# Substitutions in a minibinder against a PGG domain-containing protein

The target is a PGG domain-containing protein from Oryzinae, possibly just one domain of it.

Target sequence: MTSNGSTALHIVASHGHVELAALICESAPSLVATRNRCLDTPLHCAAKAGHGQVVACLLRAIEAAGREAAETTLQARNRTGVTALHEAVRHGRVEVVDLLMTTAPWLASVITDGGLSPLYMAVSHSVQMVRALLRPSQNGGPSPASAAGPEGRTALHVAAISRTKGMI

Starting binder sequence: DKKMKKMVKLAMKTMKDLKKQYPDDKEELRSMAEDLLRDLFSAIVGGVDEKAVEKALKKFDKYLK

This is the structural model for those sequences.
Amino acid sequence: MTSNGSTALHIVASHGHVELAALICESAPSLVATRNRCLDTPLHCAAKAGHGQVVACLLRAIEAAGREAAETTLQARNRTGVTALHEAVRHGRVEVVDLLMTTAPWLASVITDGGLSPLYMAVSHSVQMVRALLRPSQNGGPSPASAAGPEGRTALHVAAISRTKGMI
Amino acid sequence: DKKMKKMVKLAMKTMKDLKKQYPDDKEELRSMAEDLLRDLFSAIVGGVDEKAVEKALKKFDKYLK
């Protein structure tokens, strides 16, 4: 374990080494739920860095732990108060957002203590990111994304003020 | 065996990528590499093979030169 409390899985996830990530997940699946000193899970690390193949690998291992364990790991907030989905949005990792929205679309409704939704973050980022969060669910239903932002603002208010062309 | 040898080979790639990211921090890099190797042995093999860790670290030390 490194000086920042990171396991091998955190490091491998940050660097996109999918073969080693898969080997770790096969041999020690409980490591997907570990938190380093920043309270990041390996999924936070891979999502922040944009490593889609590692994200897919981690999601399979997380889901294999069962629904309650998977939900706990997926909604874990790091030291900055955000989930892995928030990190992917913040860093512009559209492919990771697509993977997360396929696996756990309910994450789009999770807000931070400050009331910050993934959609609110996405409005400041790009049209592609907004589209990724607003895509219909696998069953064709509406996206569960919350528009909530700080102090009662919504993602629509921010888009209008920011003159974000092409936004919904 | 095969799993352990594959693990060490893949670990060397990860350690080399760490060097690219932090090129001037040799002491920190070596500490991170040792921690990575020990953690991988615990997670994948179920115990730390001290000889294998030392051997891999010696290879990494040559790469740091």
């Amino acid at each position: 374990m490194t000086s920042n409390g990171s396991t091998a899985l955190h490091i491998v996830a940050s660097h996109g080494h999918v073969e080693l990530a898969a080997l770790i997940c096969e041999s020690a699946p409980s490591l997907v739920a570990t938190r380093n000193r920043c309270l990041d899970t390996p999924l936070h690390c891979a999502a922040k860095a944009g490593h889609g193949q590692v994200v897919a690998c981690l999601l399979r291992a997380i889901e294999a732990a069962g629904r309650e364990a998977a939900e706990t790991t997926l909604q874990a907030r790091n030291r900055t108060g955000v989930t892995a989905l928030h990190e992917a949005v913040r860093h512009g990792r559209v492919e990771v957002v697509d993977l997360l929205m396929t696996t756990a679309p309910w994450l789009a409704s999770v807000i931070t203590d400050g009331g910050l939704s993934p959609l609110y973050m996405a409005v400041s980022h790009s049209v592609q990111m907004v589209r990724a969060l607003l895509r219909p669910s696998q069953n064709g239903g509406p996206s569960p994304a919350s528009a909530a932002g700080p102090e009662g603002r919504t993602a629509l208010h921010v888009a209008a003020i920011s003159r974000t062309k092409g936004m919904i | 065996d095969k799993k352990m040898k594959k693990m060490v080979k893949l670990a060397m790639k990860t350690m080399k990528d760490l060097k690219k990211q932090y090129p001037d921090d040799k002491e920190e890099l070596r500490s991170m590499a040792e921690d990575l190797l020990r953690d991988l042995f615990s997670a994948i093999v179920g115990g730390v093979d001290e000889k294998a860790v030392e051997k891999a670290l010696k290879k990494f030390d040559k790469y740091l030169k």

All structures here are computer-generated, and their binding outcomes are predicted rather than measured.

## K3R and L36V

Versus the starting binder, K3R with L36V is predicted to bind far worse. Originally, binder K3 lies against target L23 and hydrogen-bonds to S27, while binder L36, in helix 2, packs against target A8 and I11. Valine may be too short there, but this design has no reliable pose to inspect. The starting binder remains the parent sequence.

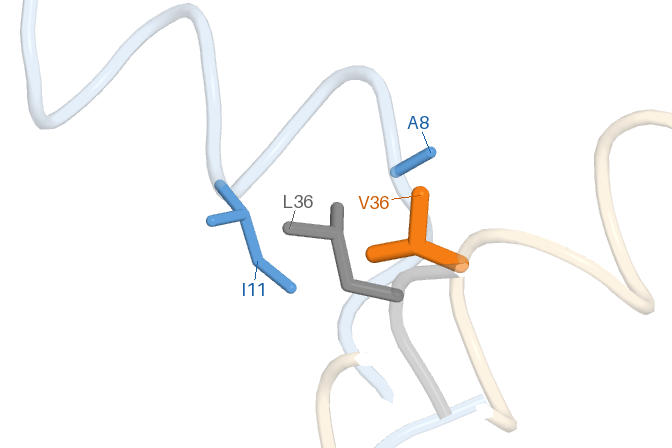
L36V beside target A8 and I11, with the old side chain gray, the new one orange and target residues blue. Here and below, any dashes link polar atoms that lie close in one sampled model; some don't hold up in repeat predictions, and the text doesn't count them.

## K6R, T14V and Q21D

The calculations suggest that K6R, T14V and Q21D together boost binding. In binder helix 1, R6 forms a salt bridge with target E19, where lysine had no stable contact. V14 gives up threonine's hydrogen bond to target H17, but still rests against it and adds nonpolar contact with V12. D21 keeps the hydrogen bond to target H15, although binder L18 loses its packing there. The credit cannot be divided, and all three enter the parent sequence.

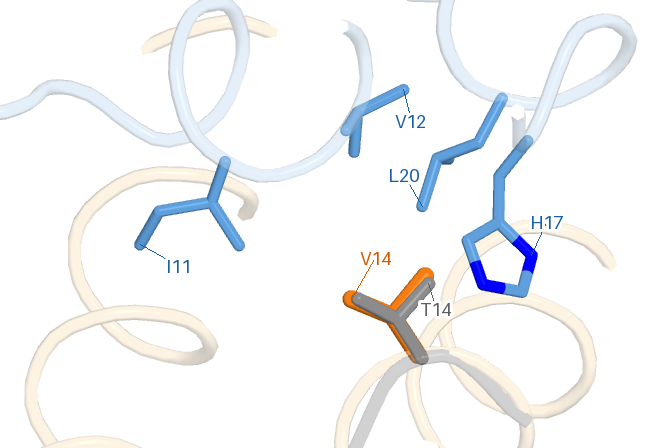
T14V with target I11, V12, H17 and L20.

## L10F, D21I and I44W

In this model, L10F, D21I and I44W leave the binder much worse at binding. In the parent sequence, L10 contacts target E19 and L20, D21 bonds to target H15, and I44 meets target L23, I24 and S27. Isoleucine cannot make that side-chain hydrogen bond, and the rings may crowd the interface, though no dependable pose emerges to check this.

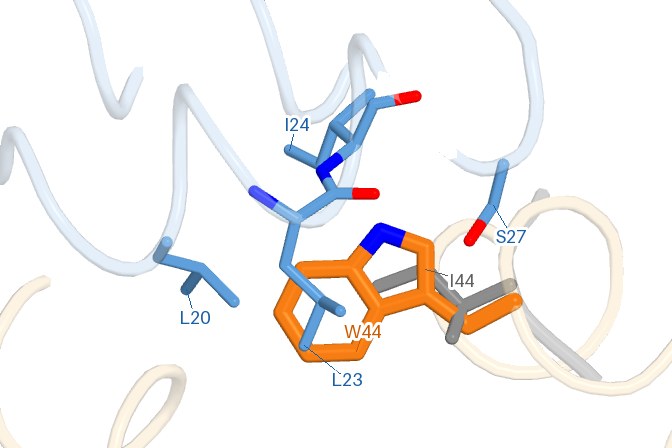
I44W laid onto the parent's pose, near target L20, L23, I24 and S27.

## L36F

L36F is predicted to be favorable for binding. In the parent sequence, leucine packs only against target A8, whereas phenylalanine also reaches I11 and V12. Covering more of this hydrophobic helix face probably explains the gain. Binder M32 also picks up target T2, while binder R6 and D35 lose some packing. F36 is carried forward.

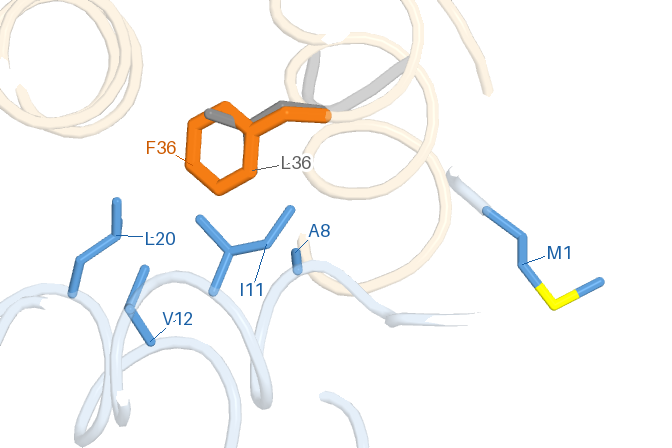
L36F with target M1, A8, I11, V12 and L20.

## F36L, D39E and I44V

For F36L, D39E and I44V, the computed result is a large setback. L36 retreats to target A8 alone. The longer E39 loses target T7 and shifts its hydrogen bond from the backbone of A8 to that of M1. V44 keeps all of isoleucine's partners, so the other two substitutions are likelier causes. The parent sequence stands.

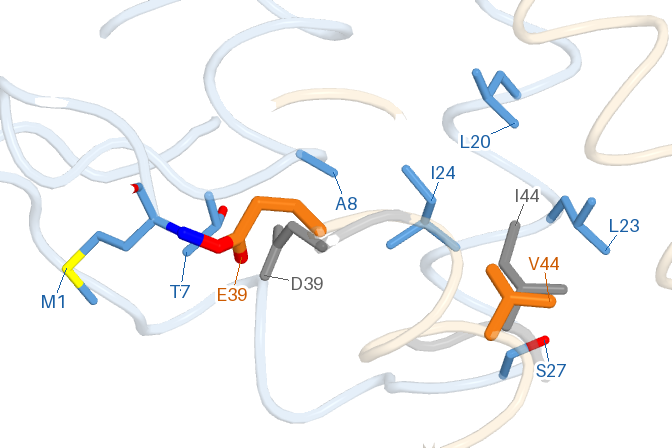
I44V and D39E with target M1, T7, A8, L20, L23, I24 and S27.

## M7L, L10T and F36Y

Compared with the parent sequence, M7L, L10T and F36Y are expected to bind far worse. Binder position 7 only grazes target L20 either way. The smaller T10 keeps target L20 but loses E19. Y36 loses target V12, perhaps because its hydroxyl suits this nonpolar patch poorly, and binder D39 stops packing against target A8.

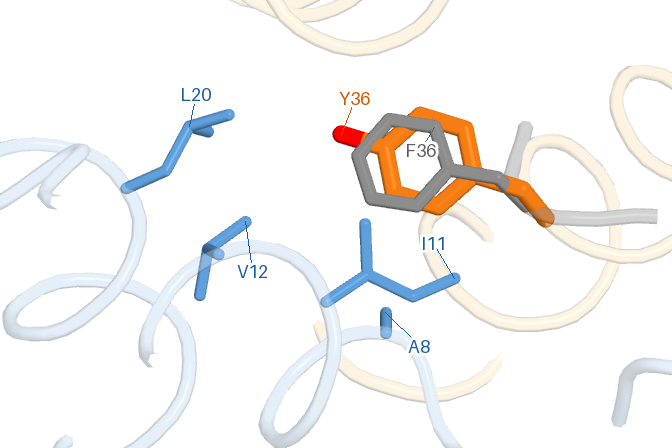
F36Y with target A8, I11, V12 and L20.

## R6I, L18V and F36K

R6I, L18V and F36K appear to compromise predicted binding severely, and no trustworthy pose results. Isoleucine cannot replace the salt bridge from binder R6 to target E19, and K36 would bring a charge to target A8, I11 and V12. Either could be costly. Binder L18 only brushes target I11 and H15 to begin with.

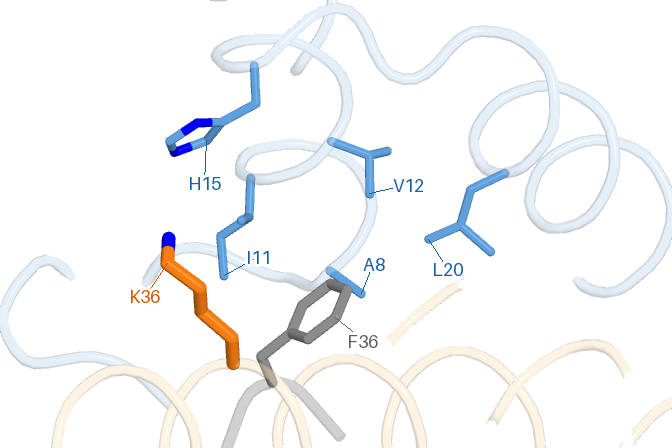
F36K with target A8, I11, V12, H15 and L20.

## L10F

As modelled, L10F alone leaves the binder worse at binding. The ring contacts target E19 and L20, just as leucine does. However, binder R6 loses its salt bridge and binder V14 loses target V12, suggesting that the extra bulk disturbs neighboring contacts along helix 1. The parent sequence keeps L10.

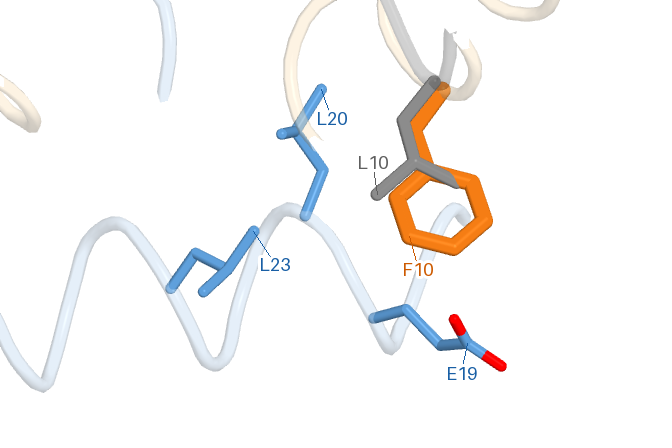
L10F with target E19, L20 and L23.

## R6D and L40Q

R6D with L40Q is predicted to be strongly unfavorable. Aspartate would face the like charge of target E19, and glutamine would put a polar amide where binder L40 sits against target A8, L20 and I24. Both explanations are inferences from chemistry, since the model cannot place this binder reliably.

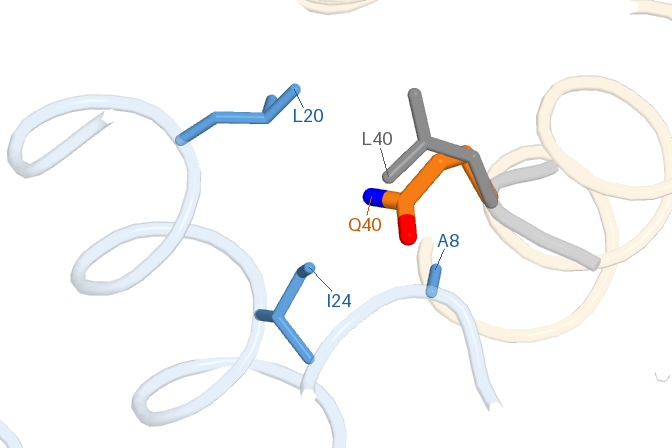
L40Q laid onto the parent's pose, near target A8, L20 and I24.

## V14W and L40W

The prediction for V14W with L40W is a major setback. In the parent sequence, V14 fits against target V12 and H17, and L40 against target A8, L20 and I24. Two tryptophans may be too large for these spaces, but the pose is too uncertain to tell.

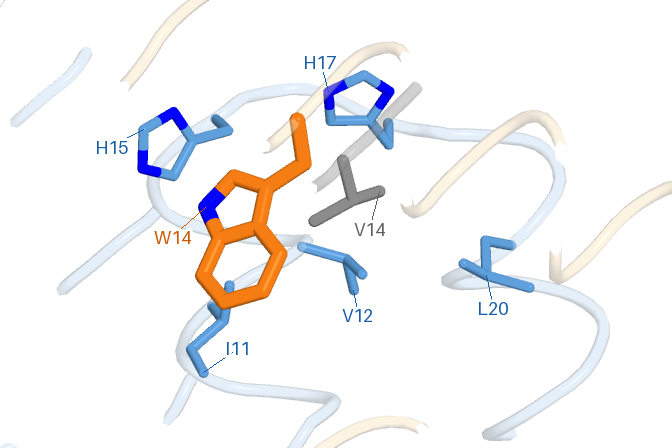
V14W laid onto the parent's pose, near target I11, V12, H15, H17 and L20.

## K3D, D17F and D21Q

Relative to the parent sequence, K3D, D17F and D21Q are predicted to bind much worse. Binder position 3 loses a marginal contact with target S27, and Q21 still bonds to target H15. F17 trades aspartate's hydrogen bond to target H17 for packing against V12, H15, H17 and L20. The binder shifts, and its R6 and L10 lose their former partners, possibly because the ring needs room.

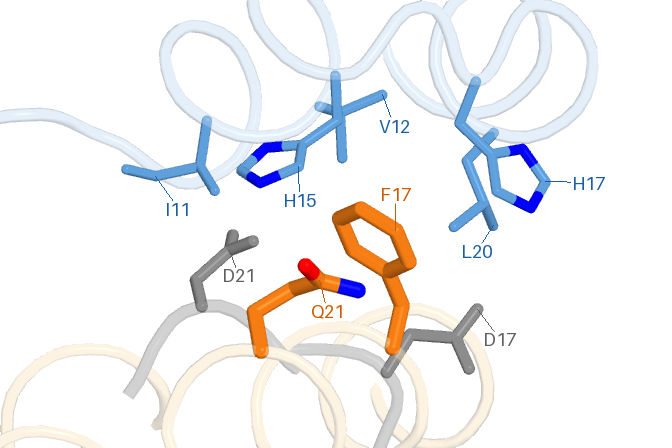
D17F and D21Q, with the old binder laid onto the new pose, near target I11, V12, H15, H17 and L20.

## K13M and L40F

By these calculations, K13M with L40F sharply compromises binding. Binder position 13 hardly meets target H17 before or after. F40 keeps target L20 and I24 but loses A8, and binder I44 loses target S27. The ring may seat helix 2 less well than leucine does, although it is not tested alone.

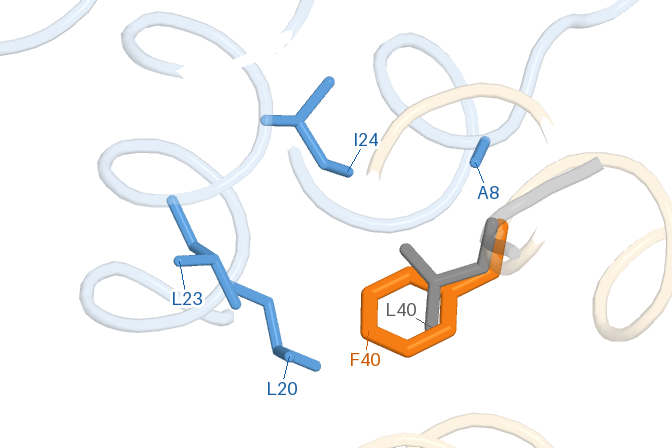
L40F with target A8, L20, L23 and I24.

## V14F

In the model, V14F leaves the binder far worse at binding. Phenylalanine adds target I11, H15 and L20 to valine's partners, V12 and H17. Yet binder D17 loses its packing on target H15, and binder M32 and D35 both lose target T2. The ring probably displaces other parts of the binder, so broader local contact can be a poor trade.

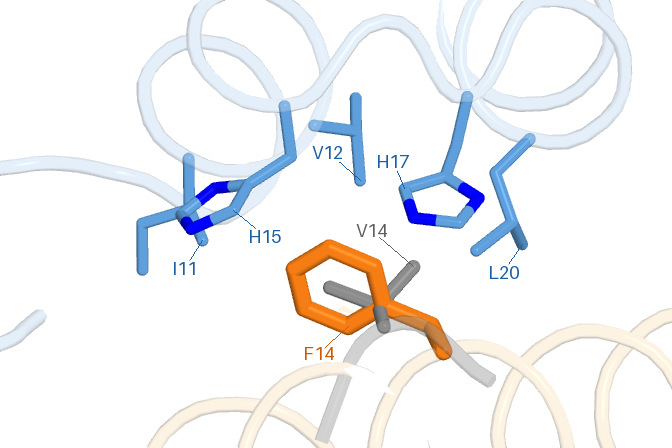
V14F with target I11, V12, H15, H17 and L20.

## K2S, M7V and F36L

K2S, M7V and F36L are computed to be highly unfavorable together. Binder position 2 stays clear of the target, and V7 loses a faint contact with target L20. L36 keeps target A8 and I11 but loses V12, as does binder V14. This fits the earlier advantage of F36, which stays in the parent sequence.

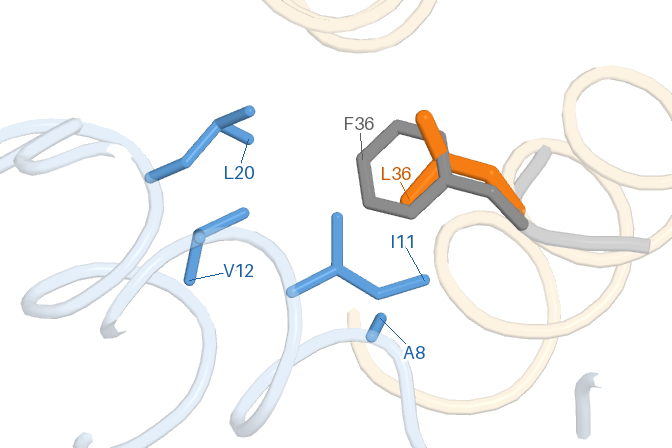
F36L with target A8, I11, V12 and L20.

## M32Q and I44V

For M32Q with I44V, the predicted verdict is an improvement. Glutamine exchanges methionine's packing on target T2 for a hydrogen bond to S3, a sensible match for this polar loop. V44 retains target L23, I24 and S27, and binder M7 now packs against target L23. Neither substitution is isolated, and both join the parent sequence.

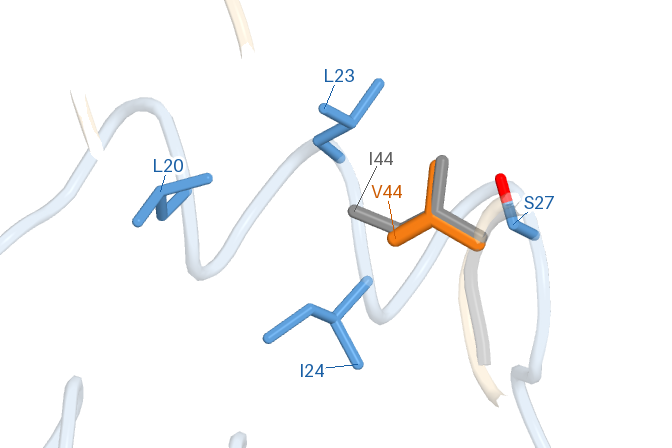
I44V with target L20, L23, I24 and S27.

## Y22E, Q32R and A43G

Versus the new parent sequence, Y22E, Q32R and A43G are predicted to bind worse. R32 loses the hydrogen bond to target S3, and E22, in a binder loop, loses a slight contact with that serine. G43 still skims target A28 and L31 but no longer I24 or S27. Glycine may also loosen helix 2, where binder D39 stops packing against target A8.

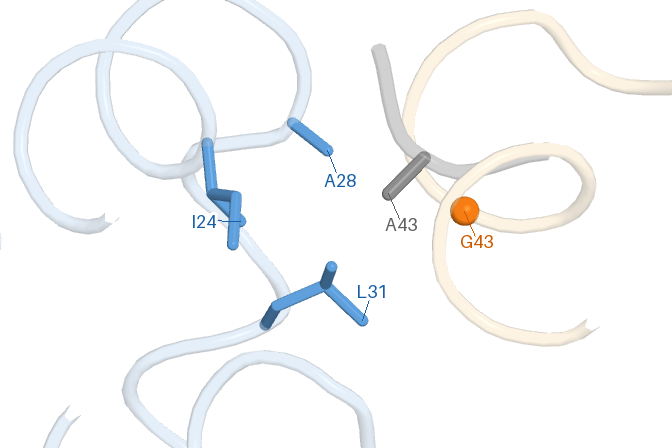
A43G with target I24, A28 and L31.

## D17N, Y22I and Q32M

D17N, Y22I and Q32M appear to reduce predicted binding. Binder N17 keeps the hydrogen bond to target H17 but loses packing against H15. Neither I22 nor M32 holds a steady contact, so the bond to target S3 disappears again. That suggests Q32 is useful, without proving it. The parent sequence is unchanged.

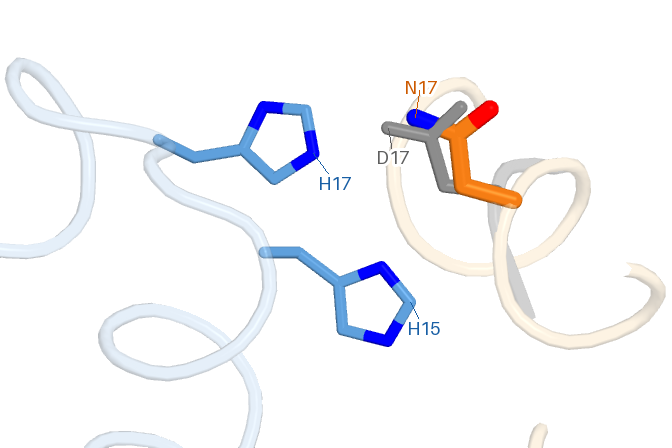
D17N with target H15 and H17.

## The final design

The best design carries K6R, T14V, Q21D, M32Q, L36F and I44V. It is predicted to bind far better than the starting binder, with a confidently modelled interface.

Final binder sequence: DKKMKRMVKLAMKVMKDLKKDYPDDKEELRSQAEDFLRDLFSAVVGGVDEKAVEKALKKFDKYLK

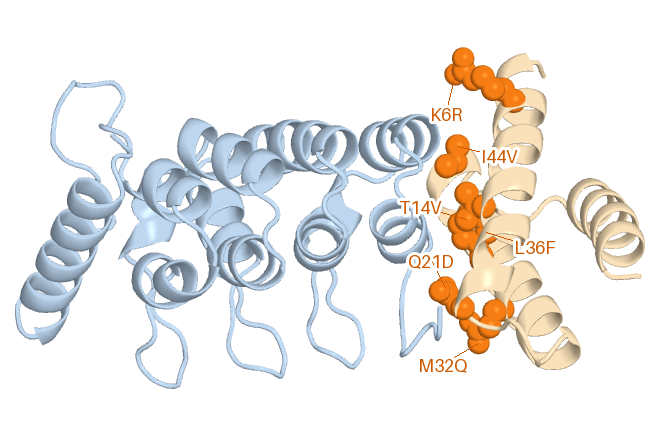
The final complex, with the target pale blue, the binder pale orange and side chains that differ from the start as orange spheres.

## What this target wants from a binder

The predictions favor a hydrophobic center with carefully sized side chains. Binder F36 covers target A8, I11 and V12, and beats leucine in a direct comparison. Binder L10 and V14 are each preferred to phenylalanine. With less direct evidence, binder L40 suits target A8, L20 and I24, while binder V44 and M7 meet the surface around target L23.

Around this center, the favored design has polar partners: binder R6 for target E19, binder D17 and D21 for target H17 and H15, binder Q32 for target S3, and binder D39 for the backbone of target A8. None of these is tested alone.

The predictions argue against aromatic rings at binder positions 10 and 14. More tentatively, they also disfavor rings at 17, 40 and 44, polar or charged groups at 36 and 40, and removing the positive charge at 6.